# Designing a minibinder for calmodulin-like protein 1

Calmodulin-like protein 1 is a eukaryotic member of the EF-hand family. The site lies in the C-terminal half of the sequence shown, a largely helical surface where hydrophobic side chains are bordered by charged ones. A 67-residue minibinder meets it mainly through helices 1 and 3. All structures and binding effects described here are computed, and none is measured.

Target sequence: MAENFGSERLTEEQIAEFKEAFALFDKDGDGTITTKELGTVMRSLGQNPTEAELQDMINEVDADGNGTIDFPEFLTLMARKMKDTDQEDELREAFRVFDKDGNGRISASELRHVMTNLGEKLSQEEVEEMIREADTDGDGQVNYEEFVSMMLSTSGK

Starting binder: PPLSEEEKIRFIKNFYVFGMALSEILPDKMTEEAREIREKLIKAVKELDVEKAKEYFFKLIRALLNQ

Backbone model:
């Protein structure tokens, strides 16, 4: 059975697994781990957060600067990281719909054609701008990595 | 760090454009449930609620592709 942590969901099996891993690093038995141990605990659970992601997580949960993370805070961070992985899988499936030829790319012209038929709130210029920003190669096509960046990243204008 | 206003607008446009495009390409998958989700996506876009737009975009993907 899944439970929400923030706006994310974890199964009971996942929570039990995370509790077991967290307990191995809670040497004092006080229900906390250090912020320095966060990356190690997450990697032991199969996650590979970047250094920037780890710093963001630490900043979020350690606002007081006490250097510790309790288990509920850790669960919230894990749920969020795992939700990001699920979203990448869902985007991969959506990408296949847009990639009609199976060549690993979405044609900007095909996307514009679909959008012309919708009577949308966005102008053709706005659609063109979005595609141009994603199309780093300038070839009129958007690959999977560019598509994911458009949908999930705050970097890269 | 929180999203800037420009970043919020960019993501909202992306969720709208690709959500609408996906539903146009897959009209045979637009069940009553999928149409309700699409209307909620449109509402979130009109309200400039980036978190709701993201939520309903991914729900729409699931409704169209995981039948």
């Amino acid at each position: 059975m899944a439970e929400n942590f923030g706006s994310e969901r974890l199964t009971e099996e996942q929570i039990a697994e995370f509790k077991e891993a967290f307990a191995l690093f809670d040497k004092d038995g006080d229900g906390t781990i250090t912020t320095k141990e966060l990356g190690t605990v997450m990697r032991s659970l199969g996650q590979n957060p970047t250094e920037a992601e780890l710093q963001d997580m630490i900043n979020e949960v350690d606002a007081d600067g006490n250097g510790t993370i309790d288990f509920p805070e850790f669960l919230t961070l894990m749920a969020r990281k795992m939700k990001d992985t699920d979203q990448e899988d869902e985007l991969r499936e959506a990408f296949r719909v847009f990639d009609k030829d199976g060549n690993g790319r979405i044609s900007a012209s095909e996307l514009r054609h679909v959008m012309t038929n919708l009577g949308e709130k966005l102008s053709q210029e706005e659609v063109e701008e979005m595609i141009r920003e994603a199309d780093t190669d300038g070839d009129g096509q958007v690959n999977y990595e560019e598509f994911v960046s458009m949908m999930l990243s705050t970097s890269g204008k | 760090p929180p999203l800037s206003e420009e970043e919020k607008i960019r993501f909202i446009k992306n969720f709208y454009v690709f959500g609408m495009a996906l539903s146009e390409i897959l009209p045979d998958k637009m069940t009553e449930e999928a149409r309700e989700i699409r209307e909620k996506l449109i509402k979130a876009v009109k309200e400039l609620d980036v978190e709701k737009a993201k939520e309903y975009f991914f729900k729409l993907i699931r409704a169209l592709l995981n039948q």

Residues numbered up to 67 belong to the binder, and all higher numbers to the target. Each variant is built on and compared with the reference, the best design so far.

## 1. F11Y, Y16K, V50Y

Binder F11 lies against target residues M151 to T154, Y16 touches K121 and L122, and V50 makes no lasting contact.

After these mutations, the binder is predicted to hold the target more tightly, and all three are carried forward. Y11 covers M150 to S153, while Y50 stays off the target. K16 keeps L122, hydrogen-bonds to the K121 backbone and takes over K13's salt bridge with E126. Lysine plausibly suits this polar edge, though its share of the gain is unknown.

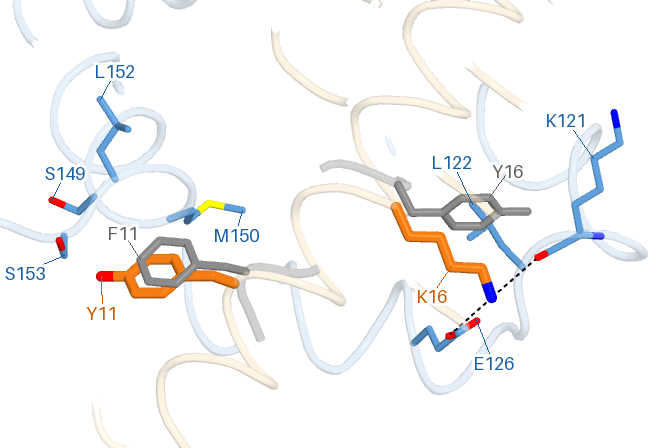
F11Y and Y16K near target K121, E126 and M150, with old side chains gray, new ones orange and target residues blue. Dashes in these pictures mark polar contacts in a single prediction; some don't hold up in repeat predictions, and the text doesn't count them.

## 2. R10K, L26Y, R38Y

R10 rests on target E133, loop residue L26 touches V97, and R38 sits near the like-charged K121.

The predicted verdict is unfavorable, so the reference stands. K10 forms a salt bridge with E133, Y26 retains V97, and Y38 has no persistent contact. These changes look harmless and do not explain the decline, although K16 does lose its backbone hydrogen bond.

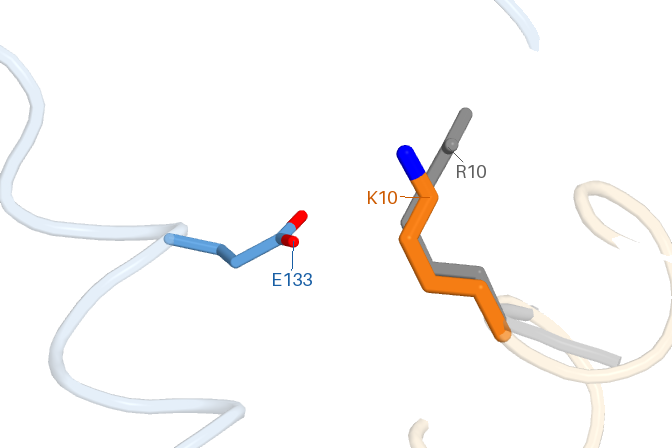
R10K beside target E133.

## 3. Y11F, N14E, I25M, F58L

Y11 covers target M150 to S153, and N14 hydrogen-bonds to the M150 backbone. I25 touches V97, F98 and V114, while F58 spans Q87, E90, L91 and L152.

This variant is predicted to bind far more weakly, with no reliable binding pose, and is discarded. Glutamate at 14 cannot donate a hydrogen bond as asparagine does, and leucine at 58 offers less surface. Either could contribute.

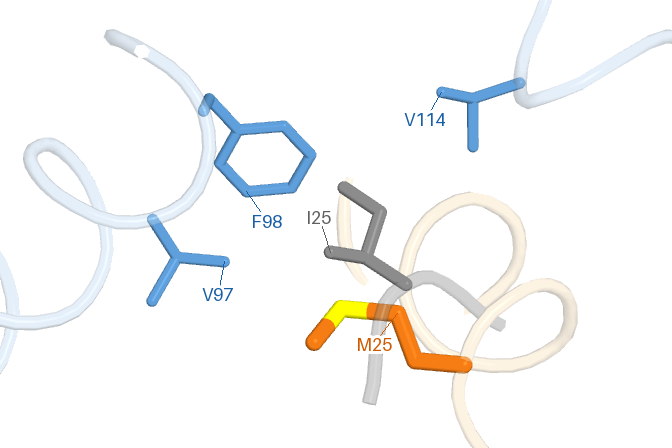
I25M laid onto the reference pose, near target V97, F98 and V114.

## 4. L26F, R62Q, L65K

L26 touches target V97. On helix 3, R62 forms a salt bridge with E90, and L65 lies against E93 and A94.

Introducing these mutations sharply lowers predicted affinity, and none is kept. The model cannot place the binder with confidence. Removing the charge that pairs with E90 while adding one beside nonpolar A94 may loosen helix 3.

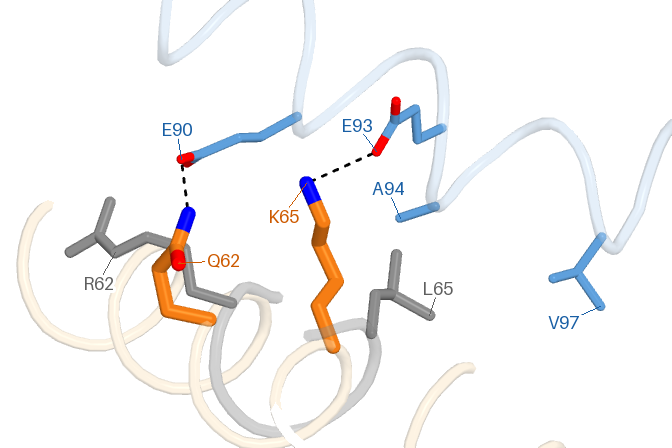
L65K and R62Q near target E90, E93, A94 and V97.

## 5. Y11F, E24D, I61E, R62E

Y11 sits on target M150 to S153, and E24 touches L118. Both I61 and R62 meet E90, the latter through a salt bridge.

Next to the reference, this variant is expected to bind far worse and is set aside. Its pose is uncertain, but repulsion is a reasonable suspect, since two glutamates now occupy positions that faced acidic E90.

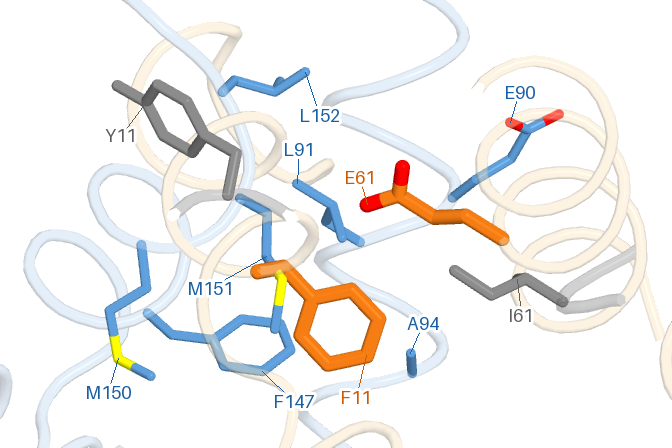
Y11F and I61E laid onto the reference pose, near target E90, L91, M150 and M151.

## 6. R10H, A21K, F58M

R10 touches target E133, the small A21 faces F98 and M115, and F58 covers the patch around L91.

With these mutations, the modelled hold on the target is much looser, and the reference stays. No dependable pose emerges. A long, charged lysine probably fits poorly where alanine met hydrophobic residues, and losing the ring at 58 may add to the cost.

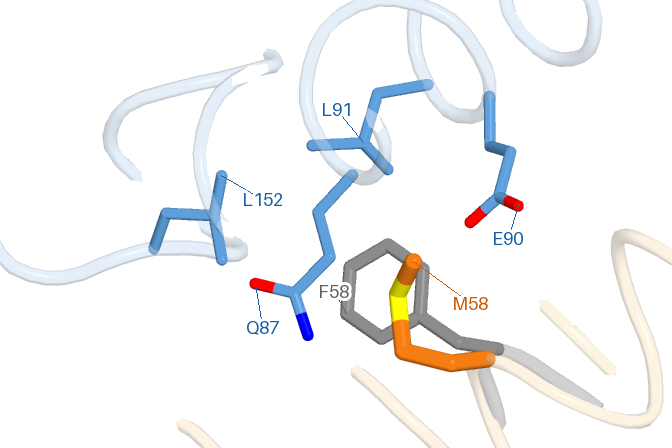
F58M laid onto the reference pose, near target Q87, E90, L91 and L152.

## 7. L3N, R10N, Y11N, F58L

L3 touches target S153, R10 meets E133, and Y11 covers M150 to S153. F58 reaches Q87, E90, L91 and L152.

The computed verdict is strongly unfavorable, and the variant is dropped. N10 hydrogen-bonds to E133, and N11 to T154 and the M151 backbone. However, N3 lets go, L58 retains only Q87, and N14 leaves M150. The new hydrogen bonds apparently cannot repay the lost packing.

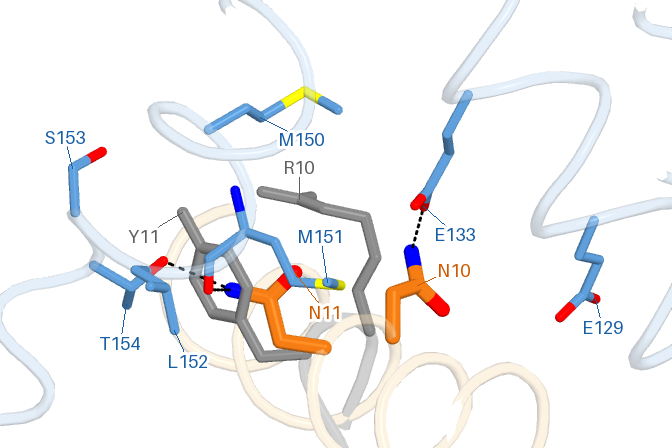
Y11N and R10N near target E133, M151 and T154.

## 8. V17F, F18W, M20L, I25E

V17 touches target M115, L122 and M130, and F18 sits among F98, L111, M130, F147, M150 and M151. M20 meets L118 and K121, while I25 lies on V97, F98 and V114.

This variant is predicted to bind more tightly and becomes the reference, with all four mutations. F17 reaches L111 and V127 alongside both methionines, W18 occupies the same pocket as F18, and L20 touches K121 and L122. E25 preserves isoleucine's contacts and adds a salt bridge with K100. Larger rings probably fill the hydrophobic cavity better while glutamate matches its rim, but the effects cannot be separated.

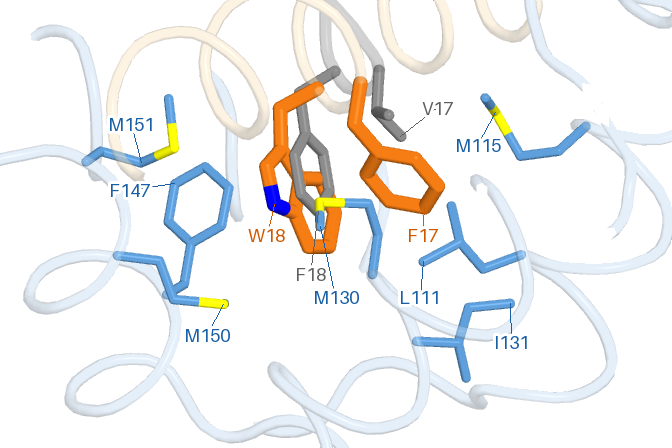
F18W and V17F among target L111, M115, M130, F147 and M150.

## 9. W18L, E25L, F58G

W18 fills the target pocket lined by F98, L111 and F147. E25 pairs with K100, and F58 covers L91 and its neighbors.

These mutations greatly reduce predicted affinity and are rejected. The binder has no trustworthy pose, plausibly because two large aromatic surfaces and a salt bridge disappear together. Glycine may also destabilize helix 3.

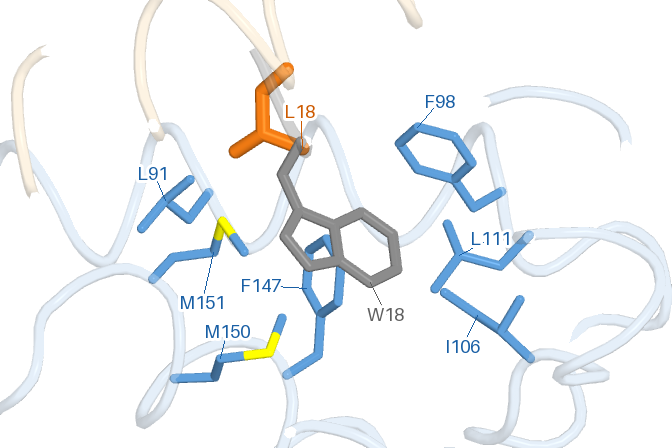
W18L among target F98, L111, F147 and M150.

## 10. L22F, E24D, L65E

L22 rests on target V97 and F98, E24 on V114 and L118, and L65 on E93 and A94.

Compared with the reference, this variant is modelled as binding far worse and is not retained. Its placement is unresolved. Glutamate at 65 could repel E93, while the bulkier F22 and shorter D24 may disturb the fit of helix 1.

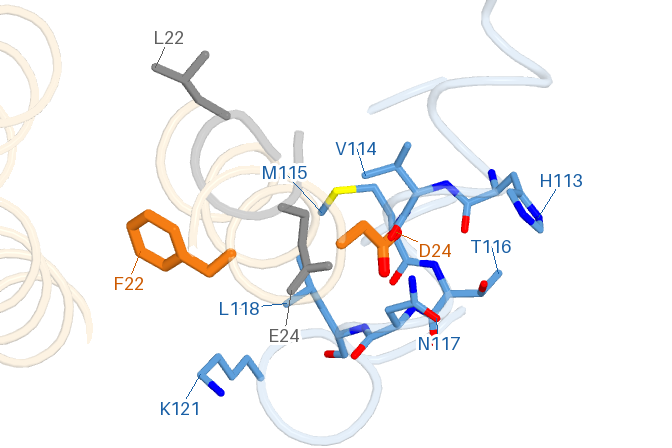
L22F and E24D laid onto the reference pose, near target V114, M115 and L118.

## 11. L20F, L22R, E25D

L20 touches target K121 and L122, L22 lies on V97 and F98, and E25 reaches K100.

After these mutations, the binder is expected to hold on far more loosely, leaving the reference unchanged. No convincing pose is found. Arginine likely suits the nonpolar surface at 22 poorly, and aspartate may be too short to reach K100.

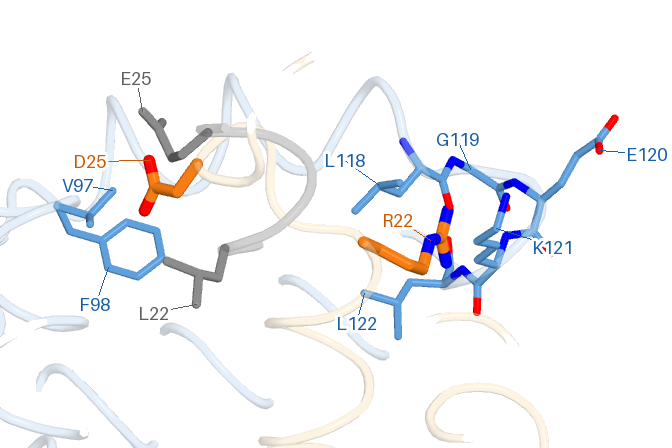
L22R and E25D laid onto the reference pose, near target V97, F98 and L118.

## 12. E24A, E25Q, I61E

E24 touches target V114 and L118, E25 forms its salt bridge with K100, and I61 meets E90 and A94.

The predicted verdict is unfavorable, and the reference is kept. A24 retains only L118, and Q25 keeps its packing but replaces the salt bridge with a hydrogen bond. E61 leaves A94 and sits near the like-charged E90, while R10 loses E133. Poorer charge matching is a likely cause.

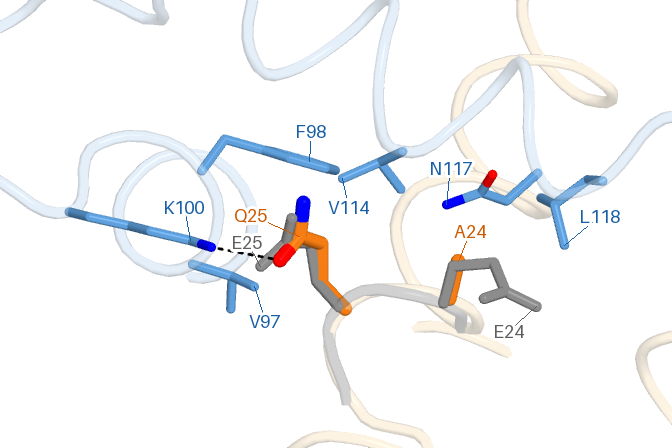
E25Q and E24A near target V97, F98, K100, V114 and L118.

## 13. F17L, L22F, E25D

F17 contacts target L111, M115, V127 and M130. L22 touches V97 and F98, and E25 pairs with K100.

This variant is computed to bind much more weakly and is discarded. The pose shifts: L17 loses V127, F22 trades V97 for A94 and F95, and D25 reaches neither V97 nor K100. Farther along, R10 loses E133 and Y11 loses M151. Changing side-chain sizes along one helix face seems to unseat it.

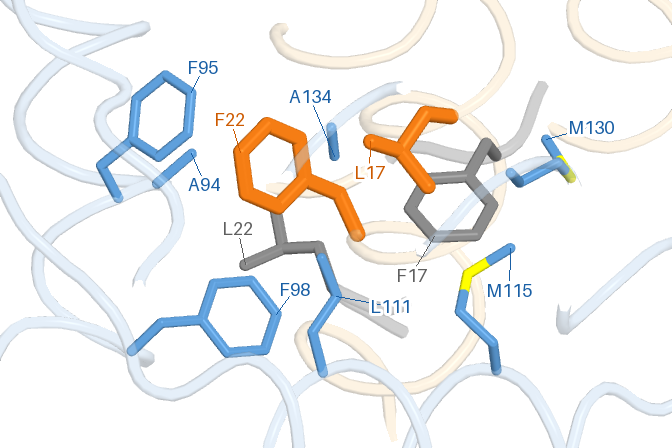
F17L and L22F among target A94, F95, F98, L111, M115 and M130.

## 14. N14K, F17I, I61T

N14 touches target M150, F17 reaches L111, M115, V127 and M130, and I61 meets E90 and A94.

Introducing these mutations lowers predicted affinity substantially, so none advances. K14 gains a salt bridge with E133 and a hydrogen bond to the M150 backbone. Yet I17 loses L111 and V127, T61 loses A94, and Y11 leaves M150. As in variant 7, added polar contacts seem unable to offset reduced hydrophobic packing.

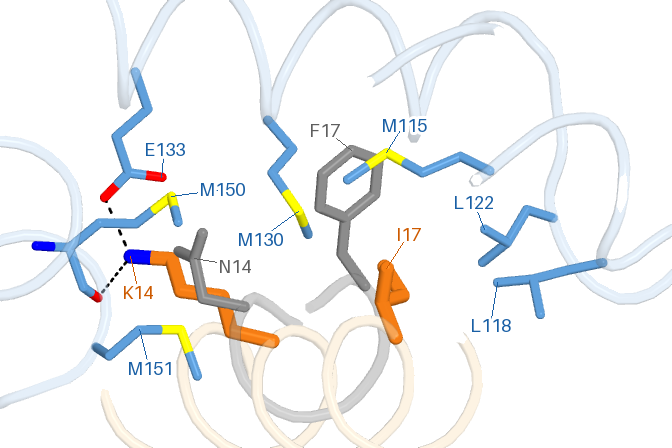
F17I and N14K near target M115, L122, M130, E133 and M150.

## 15. L3M, L20F, E25R, I61F

L3 touches target S153, and L20 meets K121 and L122. E25 pairs with K100, while I61 lies on E90 and A94.

Next to the reference, this variant is predicted to bind worse and is left behind. M3 only grazes S153, F20 trades L122 for L118, and F61 trades E90 for L91. R25 hydrogen-bonds to the V97 backbone but brings a positive charge beside K100. Turning that attraction into repulsion may account for the loss.

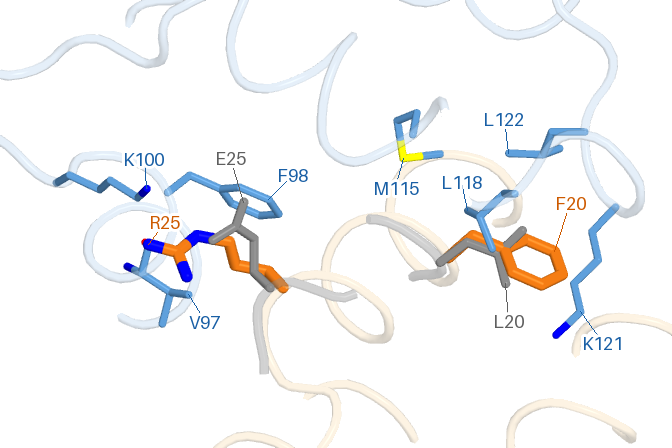
E25R and L20F near target V97, K100, L118 and K121.

## 16. P1S, F15Y, A21G

P1 has no stable contact, F15 rests on target M151, and A21 faces F98 and M115.

With these mutations, the modelled binder holds the target more tightly, and all three are adopted. S1 remains free, and Y15 keeps its packing while adding a hydrogen bond to the M151 backbone. G21 just brushes F98, V114, M115 and L118, and R10 loses E133. The new hydrogen bond may help, and glycine may let the helix settle closer, but neither is tested alone.

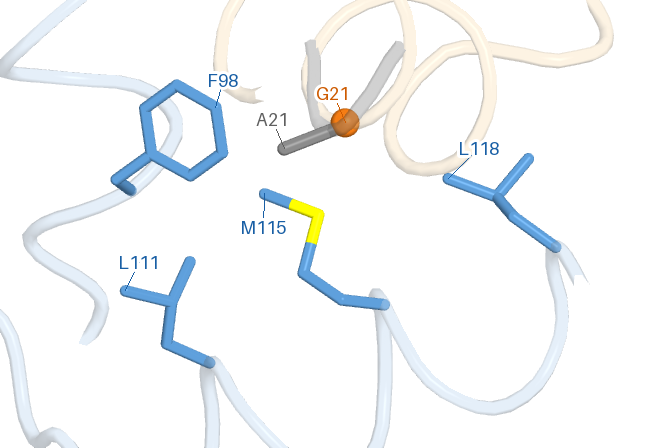
A21G near target F98, L111, M115 and L118.

## The resulting design

Variant 16 is the best overall, combining the mutations of variants 1, 8 and 16. It is predicted to bind far better than the starting binder, with a confidently modelled interface.

Final sequence: SPLSEEEKIRYIKNYKFWGLGLSEELPDKMTEEAREIREKLIKAVKELDYEKAKEYFFKLIRALLNQ

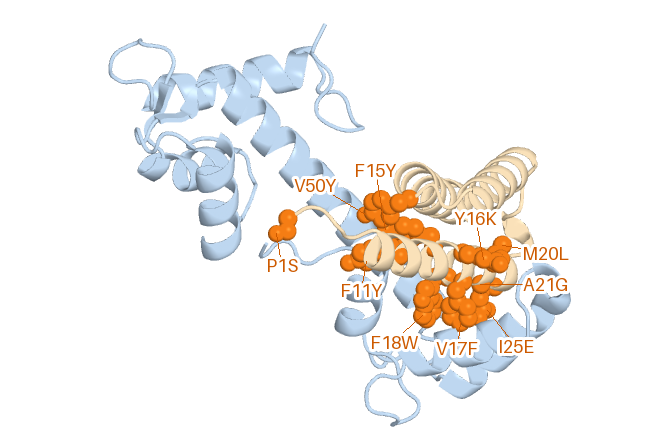
The final complex, with the target pale blue, the binder pale orange and side chains that differ from the start as orange spheres.

## What the target wants

Because the mutations come in groups, preferences at single positions are inferences. The predictions favor large aromatics at the center: binder F17 against target L111, M115 and M130, and W18 among F98, F147 and M150. They favor a very small residue at 21 and leucine at 22. On helix 3, F57, F58, I61 and L65 supply nonpolar cover around target L91 and A94.

At the rim, the favored designs match charges, pairing binder K16 with target E126, E25 with K100, and R62 with E90. Y11, N14 and Y15 combine packing with hydrogen bonds to the target backbone from M150 to S153.

The predictions argue against shrinking the rings at 17, 18 and 58, or placing charges at 21, 22 and 65. They also disfavor acids facing E90, and either a base or a shortened acid facing K100. Extra polar contacts appear most useful when the hydrophobic packing stays intact.